A tryptophan on the C-terminal helix of a bacterial HEPN domain-containing protein is the most distinctive residue of the site addressed here by a 123-residue nanobody. All structures and outcomes below are computational predictions, and none has been tested experimentally.

Target sequence: MTKEEHIKYWLESAQHDLESAENILDSGRYDWCLFIGHLALEKILKAVFVDRNDNNMPPKVHNLVRLAELSKIELDEDQKFHLDKISDFNIQTRYPDYKLDFYKRCNLEYTNEYLAKIKEFYAWFSSLLK

Starting nanobody: DVQLVESGGGLVQPGGSLRLSCAASGFDFSGGVMGWFRQAPGKEREFIGAIYPDTGVTFYAISEKGRFTISRDNSKNTLYLQMNSLRPEDTAVYYCAKSLAPLLSRTSYVDYWGQGTLVTVSS

In the starting complex, the binder's CDR2 lies across target A123, W124 and S127 and reaches the terminal K130. CDR3 meets target Q79, E120 and W124, while framework residue I62 rests on target L115, A116 and K119. Mutations are always in the binder, and each variant is built from and compared with the incumbent, the best design up to that point.

## Variant 1

Versus the incumbent, Y52->V + S105->T is predicted to bind far worse. Binder Y52, in CDR2, lies against target A123, W124 and S127, and S105, in CDR3, hydrogen-bonds to target E120 through both backbone and side chain. Valine shortens the reach of the first and threonine may crowd the second, but the variant cannot be placed reliably and the two effects are inseparable.

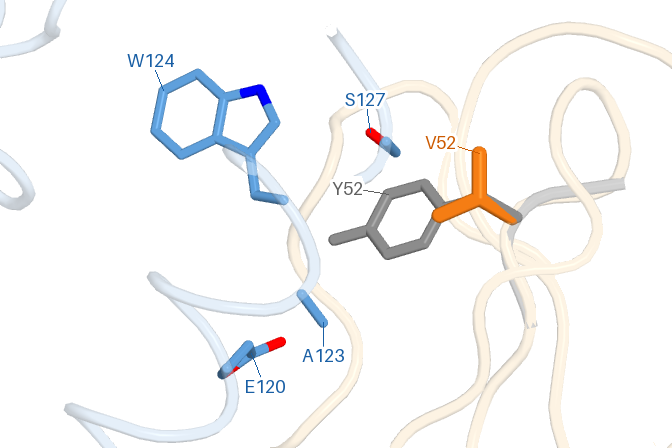
Y52->V overlaid on the incumbent's pose, with the old side chain gray, the new one orange, and target E120, A123, W124 and S127 blue. Here and below, any dashes link polar atoms that lie close in one sampled model; some don't hold up in repeat predictions, and the text doesn't count them.

## Variant 2

Per the model, Y52->F + P102->Y probably impairs recognition of the target severely. Binder Y52 and P102 both touch target W124, from CDR2 and CDR3 respectively. Phenylalanine removes only a hydroxyl, whereas tyrosine at 102 replaces a compact, loop-constraining ring with a bulky one. No dependable complex emerges to show which matters.

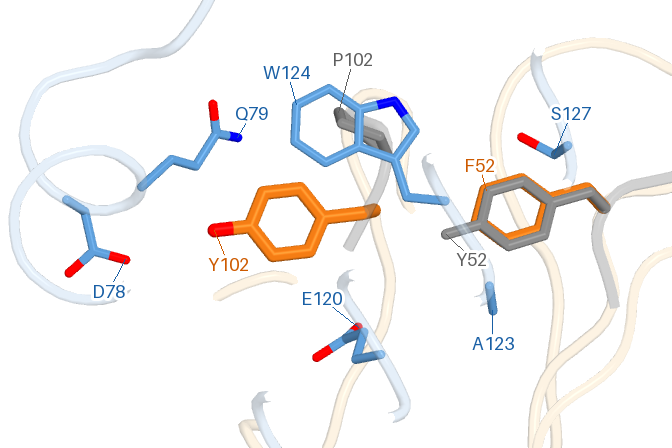
Y52->F + P102->Y superimposed on the incumbent's pose, near target Q79, E120, W124 and S127.

## Variant 3

Given Y52->L alone, predicted binding drops sharply. The tyrosine's contacts with target A123, W124 and S127 give way to no well-defined arrangement. This single mutation suggests that hydrophobicity is not enough at 52: leucine lacks both the broad aromatic face and the hydroxyl that tyrosine presents to the helix.

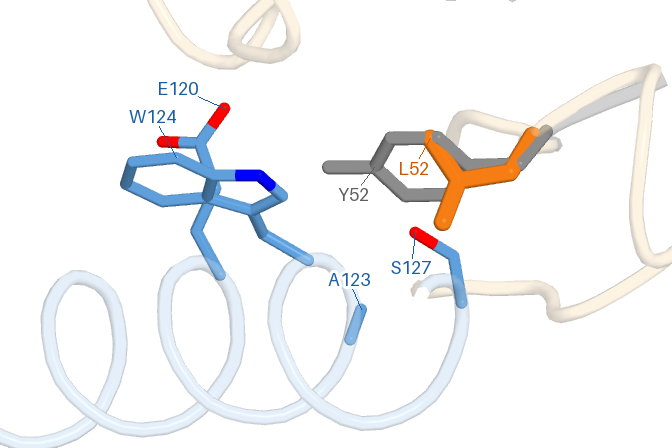
Y52->L in the incumbent's pose, beside target E120, A123, W124 and S127.

## Variant 4

Due to Y52->K + S105->D, the modelled interaction is badly undermined. The binder's placement becomes uncertain. In the old geometry, lysine would bring a charge to the largely nonpolar patch at target A123 and W124, and aspartate would face target E120 with a like charge in place of a hydroxyl. Either could be costly.

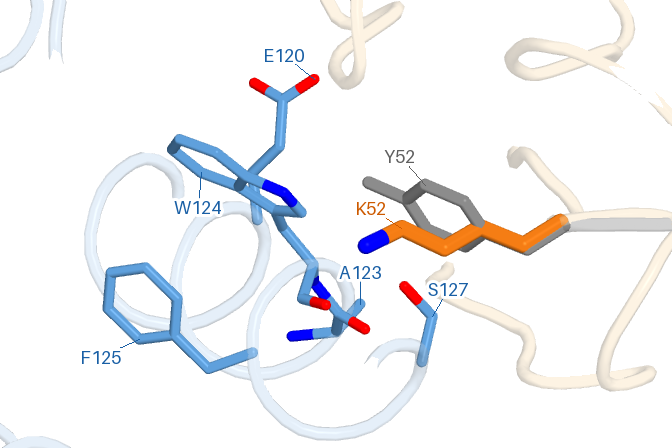
Y52->K overlaid on the incumbent's pose, near target A123, W124, F125 and S127.

## Variant 5

Compared with the incumbent, Y52->L + P102->L + L103->E is expected to bind far worse. Both binder residues on target W124 change, and L103, which lies against target Q79 and E120, becomes an acid beside an acid. No credible complex is obtained. Since Y52->L is already very damaging alone, the result says little about the CDR3 mutations.

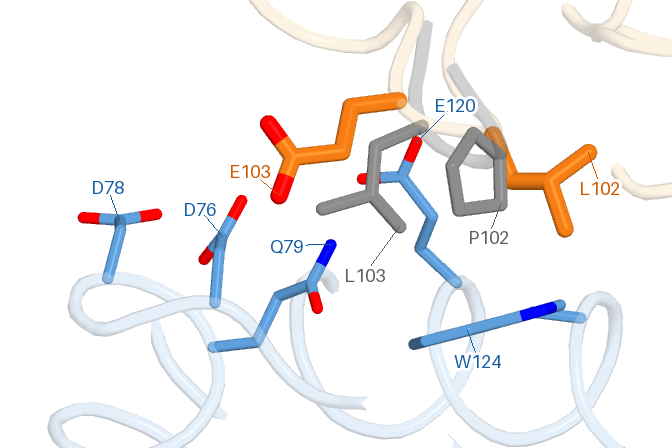
P102->L + L103->E in the incumbent's pose, with target D78, Q79, E120 and W124.

## Variant 6

According to the model, L103->W + Y109->D probably weakens recognition greatly. Binder L103 sits on target Q79 and E120, while Y109, also in CDR3, only grazes target D78 and E120. The new contacts cannot be assigned. Tryptophan may be too large for the leucine's place, and aspartate may be repelled by the acidic surroundings.

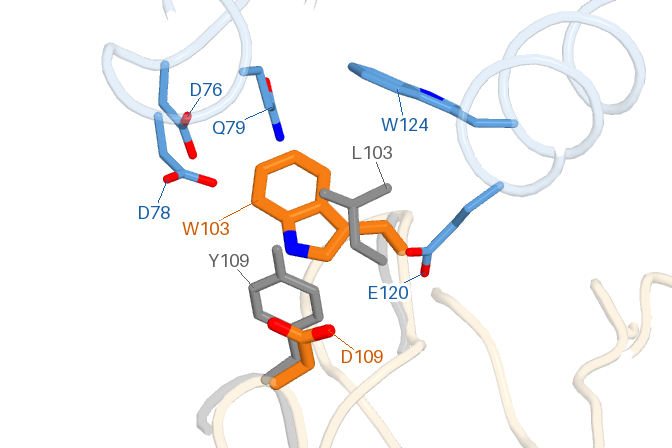
L103->W + Y109->D superimposed on the incumbent's pose, near target D78, Q79, E120 and W124.

## Variant 7

With Y52->W + T58->A + P102->A, computed binding falls steeply. The complex is left unresolved. A larger ring at 52 and the loss of proline at 102 could each disturb the fit around target W124. Binder T58, in CDR2, merely brushes target A123, making it a less likely cause, though no mutation is isolated.

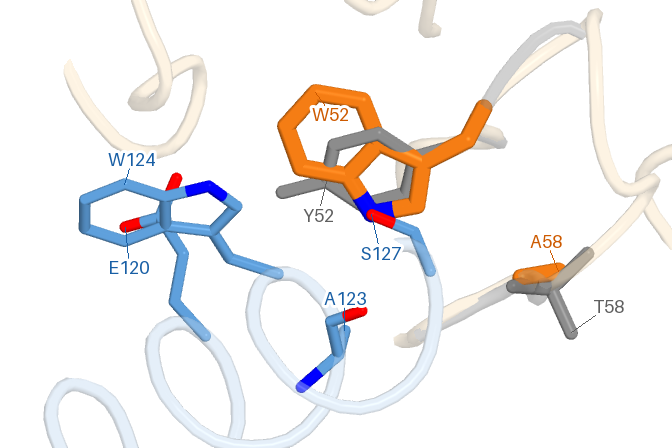
Y52->W + T58->A in the incumbent's pose, beside target E120, A123, W124 and S127.

## Variant 8

Owing to Y52->D + L104->W, the predicted interaction is severely weakened. Aspartate offers a small, charged group where tyrosine covers target A123 and W124. Binder L104, in CDR3, holds target E120 through its backbone, a bond that tryptophan could keep in principle, although its bulk might displace the loop. Without a trustworthy structure, both explanations remain inferences.

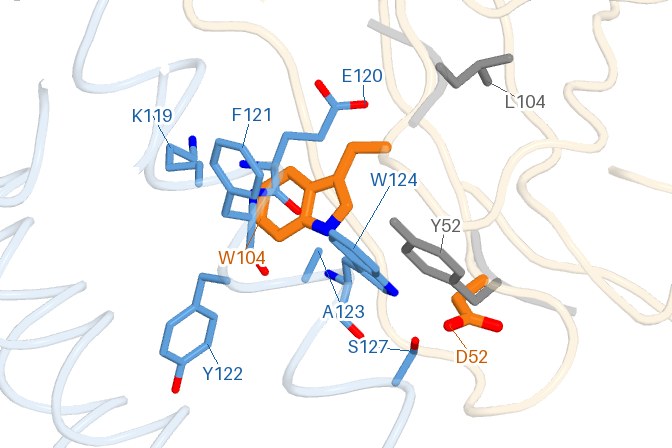
Y52->D + L104->W overlaid on the incumbent's pose, near target K119, E120, A123 and W124.

## Variant 9

Against the incumbent, Y52->K + T55->L + V57->W is predicted to bind far worse. All three CDR2 positions originally touch target S127, with T55 also meeting target K130 and V57 meeting target A123. The variant finds no convincing orientation, perhaps because it loses the ring at 52, perhaps because larger neighbours hold the loop off the helix.

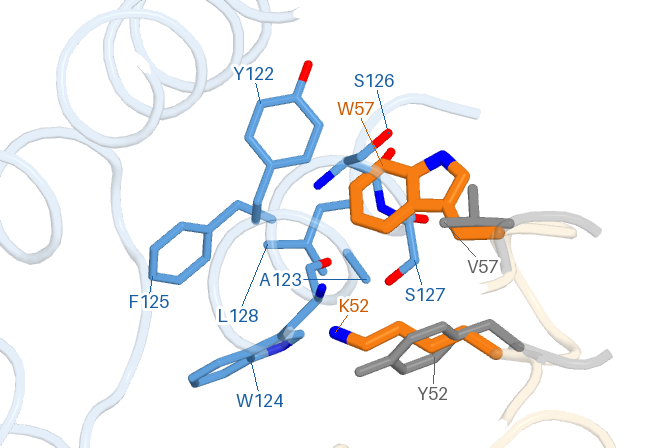
Y52->K + V57->W in the incumbent's pose, with target A123, W124, S126 and S127.

## Variant 10

Per the model, Y52->F + T55->E + S105->L probably impairs recognition heavily. No reliable geometry results. Leucine cannot reproduce the side-chain hydrogen bond from binder S105 to target E120, and phenylalanine strips the hydroxyl from the ring beside target W124. Glutamate at 55 could conceivably pair with target K130, but it does not rescue this combination.

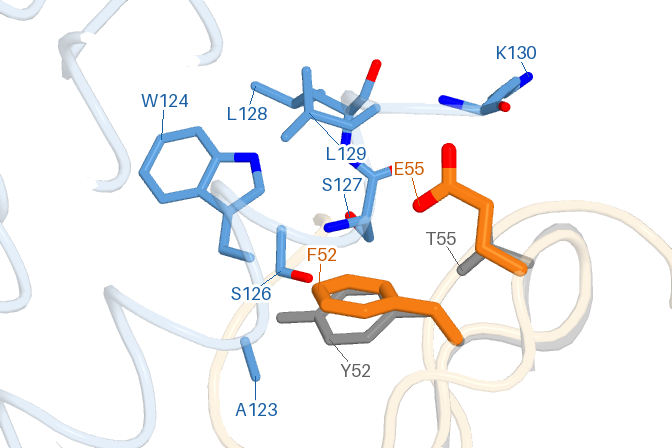
Y52->F + T55->E superimposed on the incumbent's pose, near target A123, W124, S127 and K130.

## Variant 11

Given V57->I + T58->A + L104->I, predicted binding rises, and this variant replaces the starting design as incumbent. Binder I57 keeps the valine's contacts with target A123 and S127 and adds S126. A58 gives up the threonine's marginal contact with target A123, and I104 retains the backbone hydrogen bond to target E120.

Elsewhere, the unchanged binder L103 now reaches target F121, a good nonpolar partner for leucine. A β-branched neighbour at 104 may adjust CDR3 to allow this, but the variant cannot assign the gain to any one mutation.

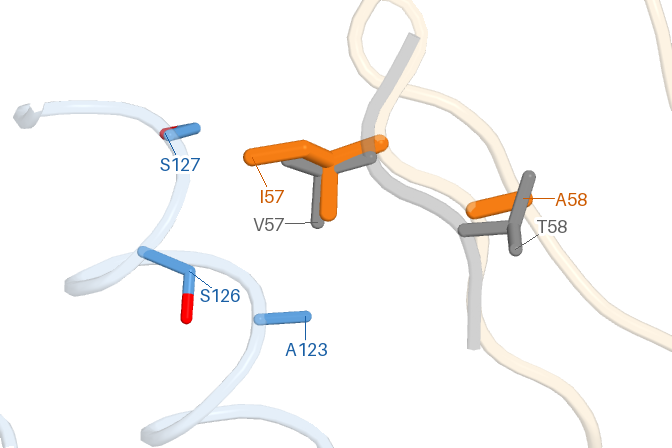
V57->I + T58->A beside target A123, S126 and S127.

## Variant 12

Due to I57->V, the modelled interaction is reinforced. The restored valine touches target A123, S126 and S127 just as isoleucine does, so the contacts do not explain the gain, and reaching S126 does not require the longer side chain. The preceding improvement therefore probably comes from T58->A, L104->I or both. This variant becomes the incumbent, carrying only those mutations.

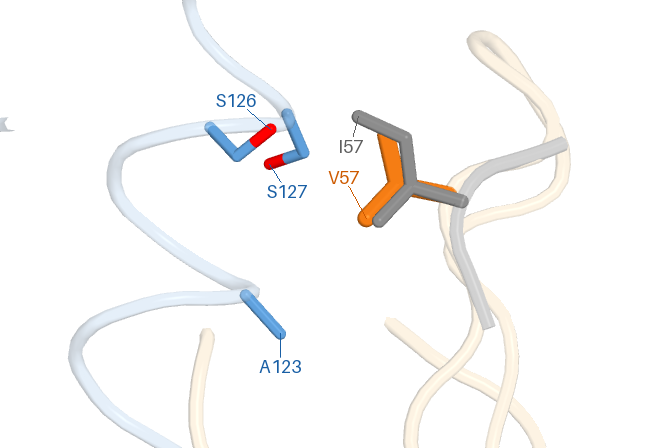
I57->V beside target A123, S126 and S127.

## Variant 13

Versus the incumbent, S105->H is expected to bind far worse. Serine engages target E120 through backbone and hydroxyl together, whereas the histidine variant has no dependable placement. Histidine can donate hydrogen bonds, but its ring is probably too large to do so from the same position. A small donor appears to suit this carboxylate.

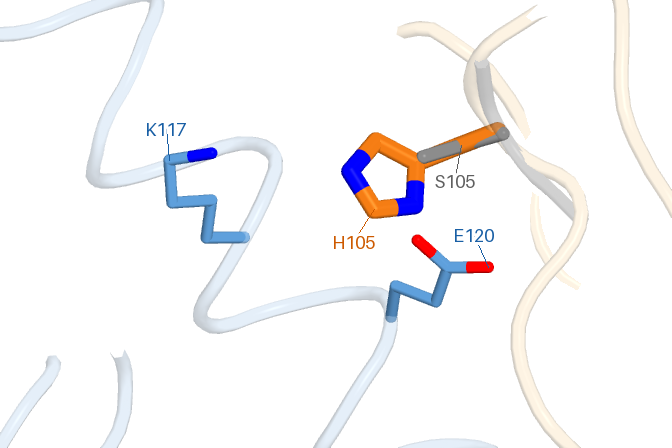
S105->H overlaid on the incumbent's pose, near target K117 and E120.

## Variant 14

In the model, I104->S + Y109->N probably damages recognition severely. In the incumbent, I104 bonds to target E120 through its backbone, and Y109 now hydrogen-bonds to target D78. Serine may withdraw nonpolar support from the loop, and asparagine may be too short to reach D78. The variant's structure is too uncertain to distinguish these possibilities.

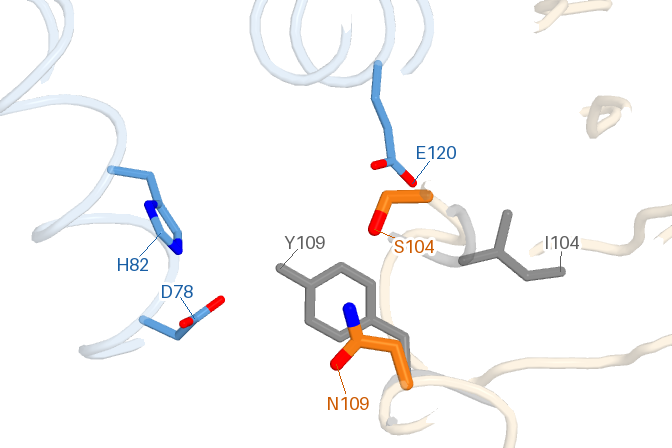
I104->S + Y109->N in the incumbent's pose, with target D78, H82 and E120.

## Variant 15

With L103->F + S105->D + Y109->T, computed binding drops sharply. The mutations affect the packing of binder L103 on target E120 and F121, the hydrogen bonding of S105 to target E120, and that of Y109 to target D78. No clear complex remains. Repulsion between the new aspartate and E120 is plausible, but as in variant 4, it is not tested alone.

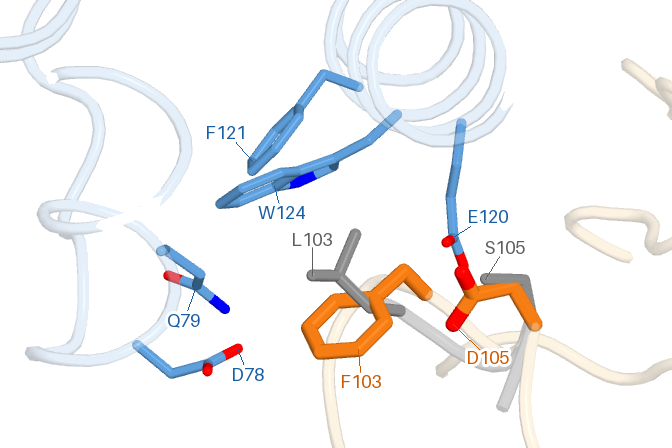
L103->F + S105->D superimposed on the incumbent's pose, near target Q79, E120, F121 and W124.

## Variant 16

Owing to L103->S, the predicted interaction is greatly undermined. Leucine lies against target E120 and F121, whereas serine only skims target Q79 and E120 and loses F121. This single mutation suggests that position 103 needs enough nonpolar bulk to fill the space between CDR3 and the helix.

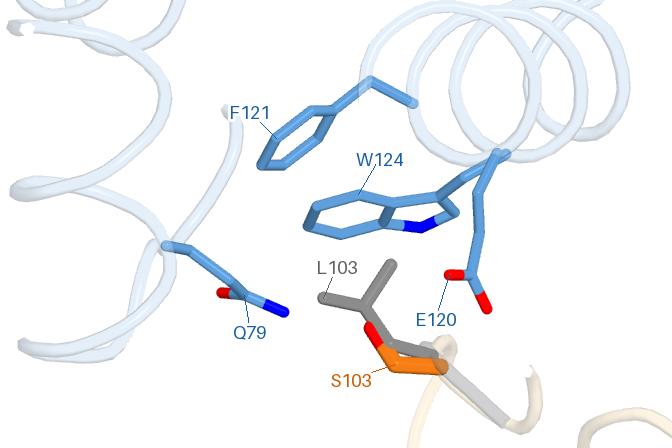
L103->S beside target Q79, E120, F121 and W124.

## Variant 17

Relative to the incumbent, D54->G + A101->G is predicted to bind better, and both mutations are carried forward. Neither position has a persistent target contact before or after the change. The starting design's salt bridge from binder D54 to target K130 is no longer a steady feature by this stage. Glycine may let CDR2 or CDR3 adopt a less strained backbone, but the contacts offer no explanation, and the mutations are not separated.

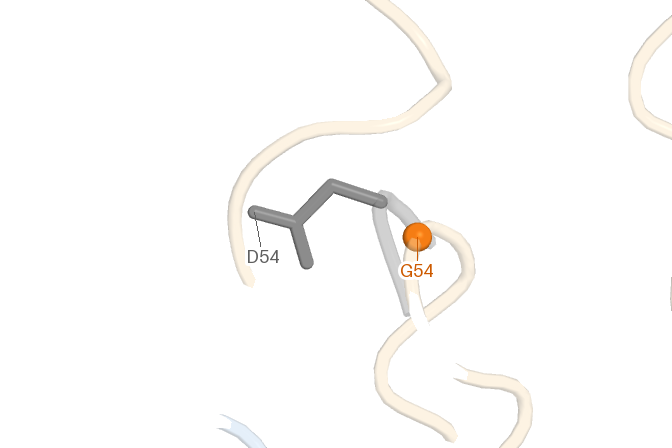
D54->G, with no target residue near enough to be drawn.

## Variant 18

Per the model, T55->E probably impairs recognition severely, and the incumbent stands. Binder T55 rests on target S127, while glutamate makes no lasting target contact, even with the nearby K130. A long, charged side chain probably turns toward solvent, giving up the threonine's close fit without gaining a salt bridge.

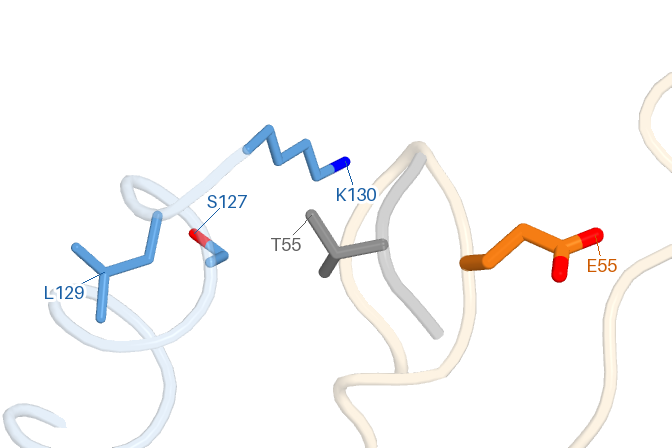
T55->E near target S127, L129 and K130.

## Final design and target preferences

The best design is variant 17, which differs from the start by D54->G + T58->A + A101->G + L104->I and is predicted to bind far better, in a confidently modelled complex.

Final nanobody: DVQLVESGGGLVQPGGSLRLSCAASGFDFSGGVMGWFRQAPGKEREFIGAIYPGTGVAFYAISEKGRFTISRDNSKNTLYLQMNSLRPEDTAVYYCAKSLGPLISRTSYVDYWGQGTLVTVSS

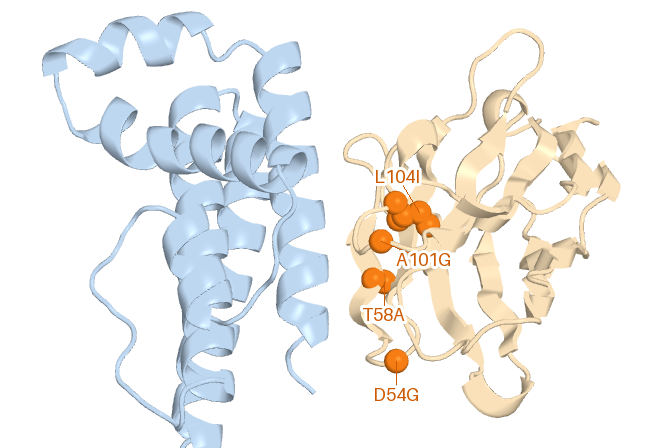
The whole final complex, with the target pale blue, the binder pale orange, and the side chains that differ from the start as orange spheres.

The predictions favor a binder that covers the target's C-terminal helix with close-fitting, uncharged side chains. In CDR2, this means tyrosine at 52 against target A123, W124 and S127, a compact threonine at 55 on S127, and valine in preference to isoleucine at 57. In CDR3, it means leucine at 103 against target E120 and F121, with the backbones of 104 and 105 and the small hydroxyl of S105 bonding to E120. Binder P102 rests on target W124, although its contribution is never isolated.

Further along the helix, binder F59 meets target E120 and A123, Y60 forms a backbone hydrogen bond with target K119, and I62 covers target L115, A116 and K119. These positions are untested, as is binder R106, which remains near the like charge of target K117.

The clearest changes to avoid are leucine at 52, glutamate at 55, serine at 103 and histidine at 105, each of which alone sharply lowers predicted binding. Acidic substitutions near target D78 and E120 also fare poorly, though only combinations test them. The favored designs preserve the side chains that pack on the helix and vary their neighbours, with isoleucine at 104 and small residues at 54, 58 and 101.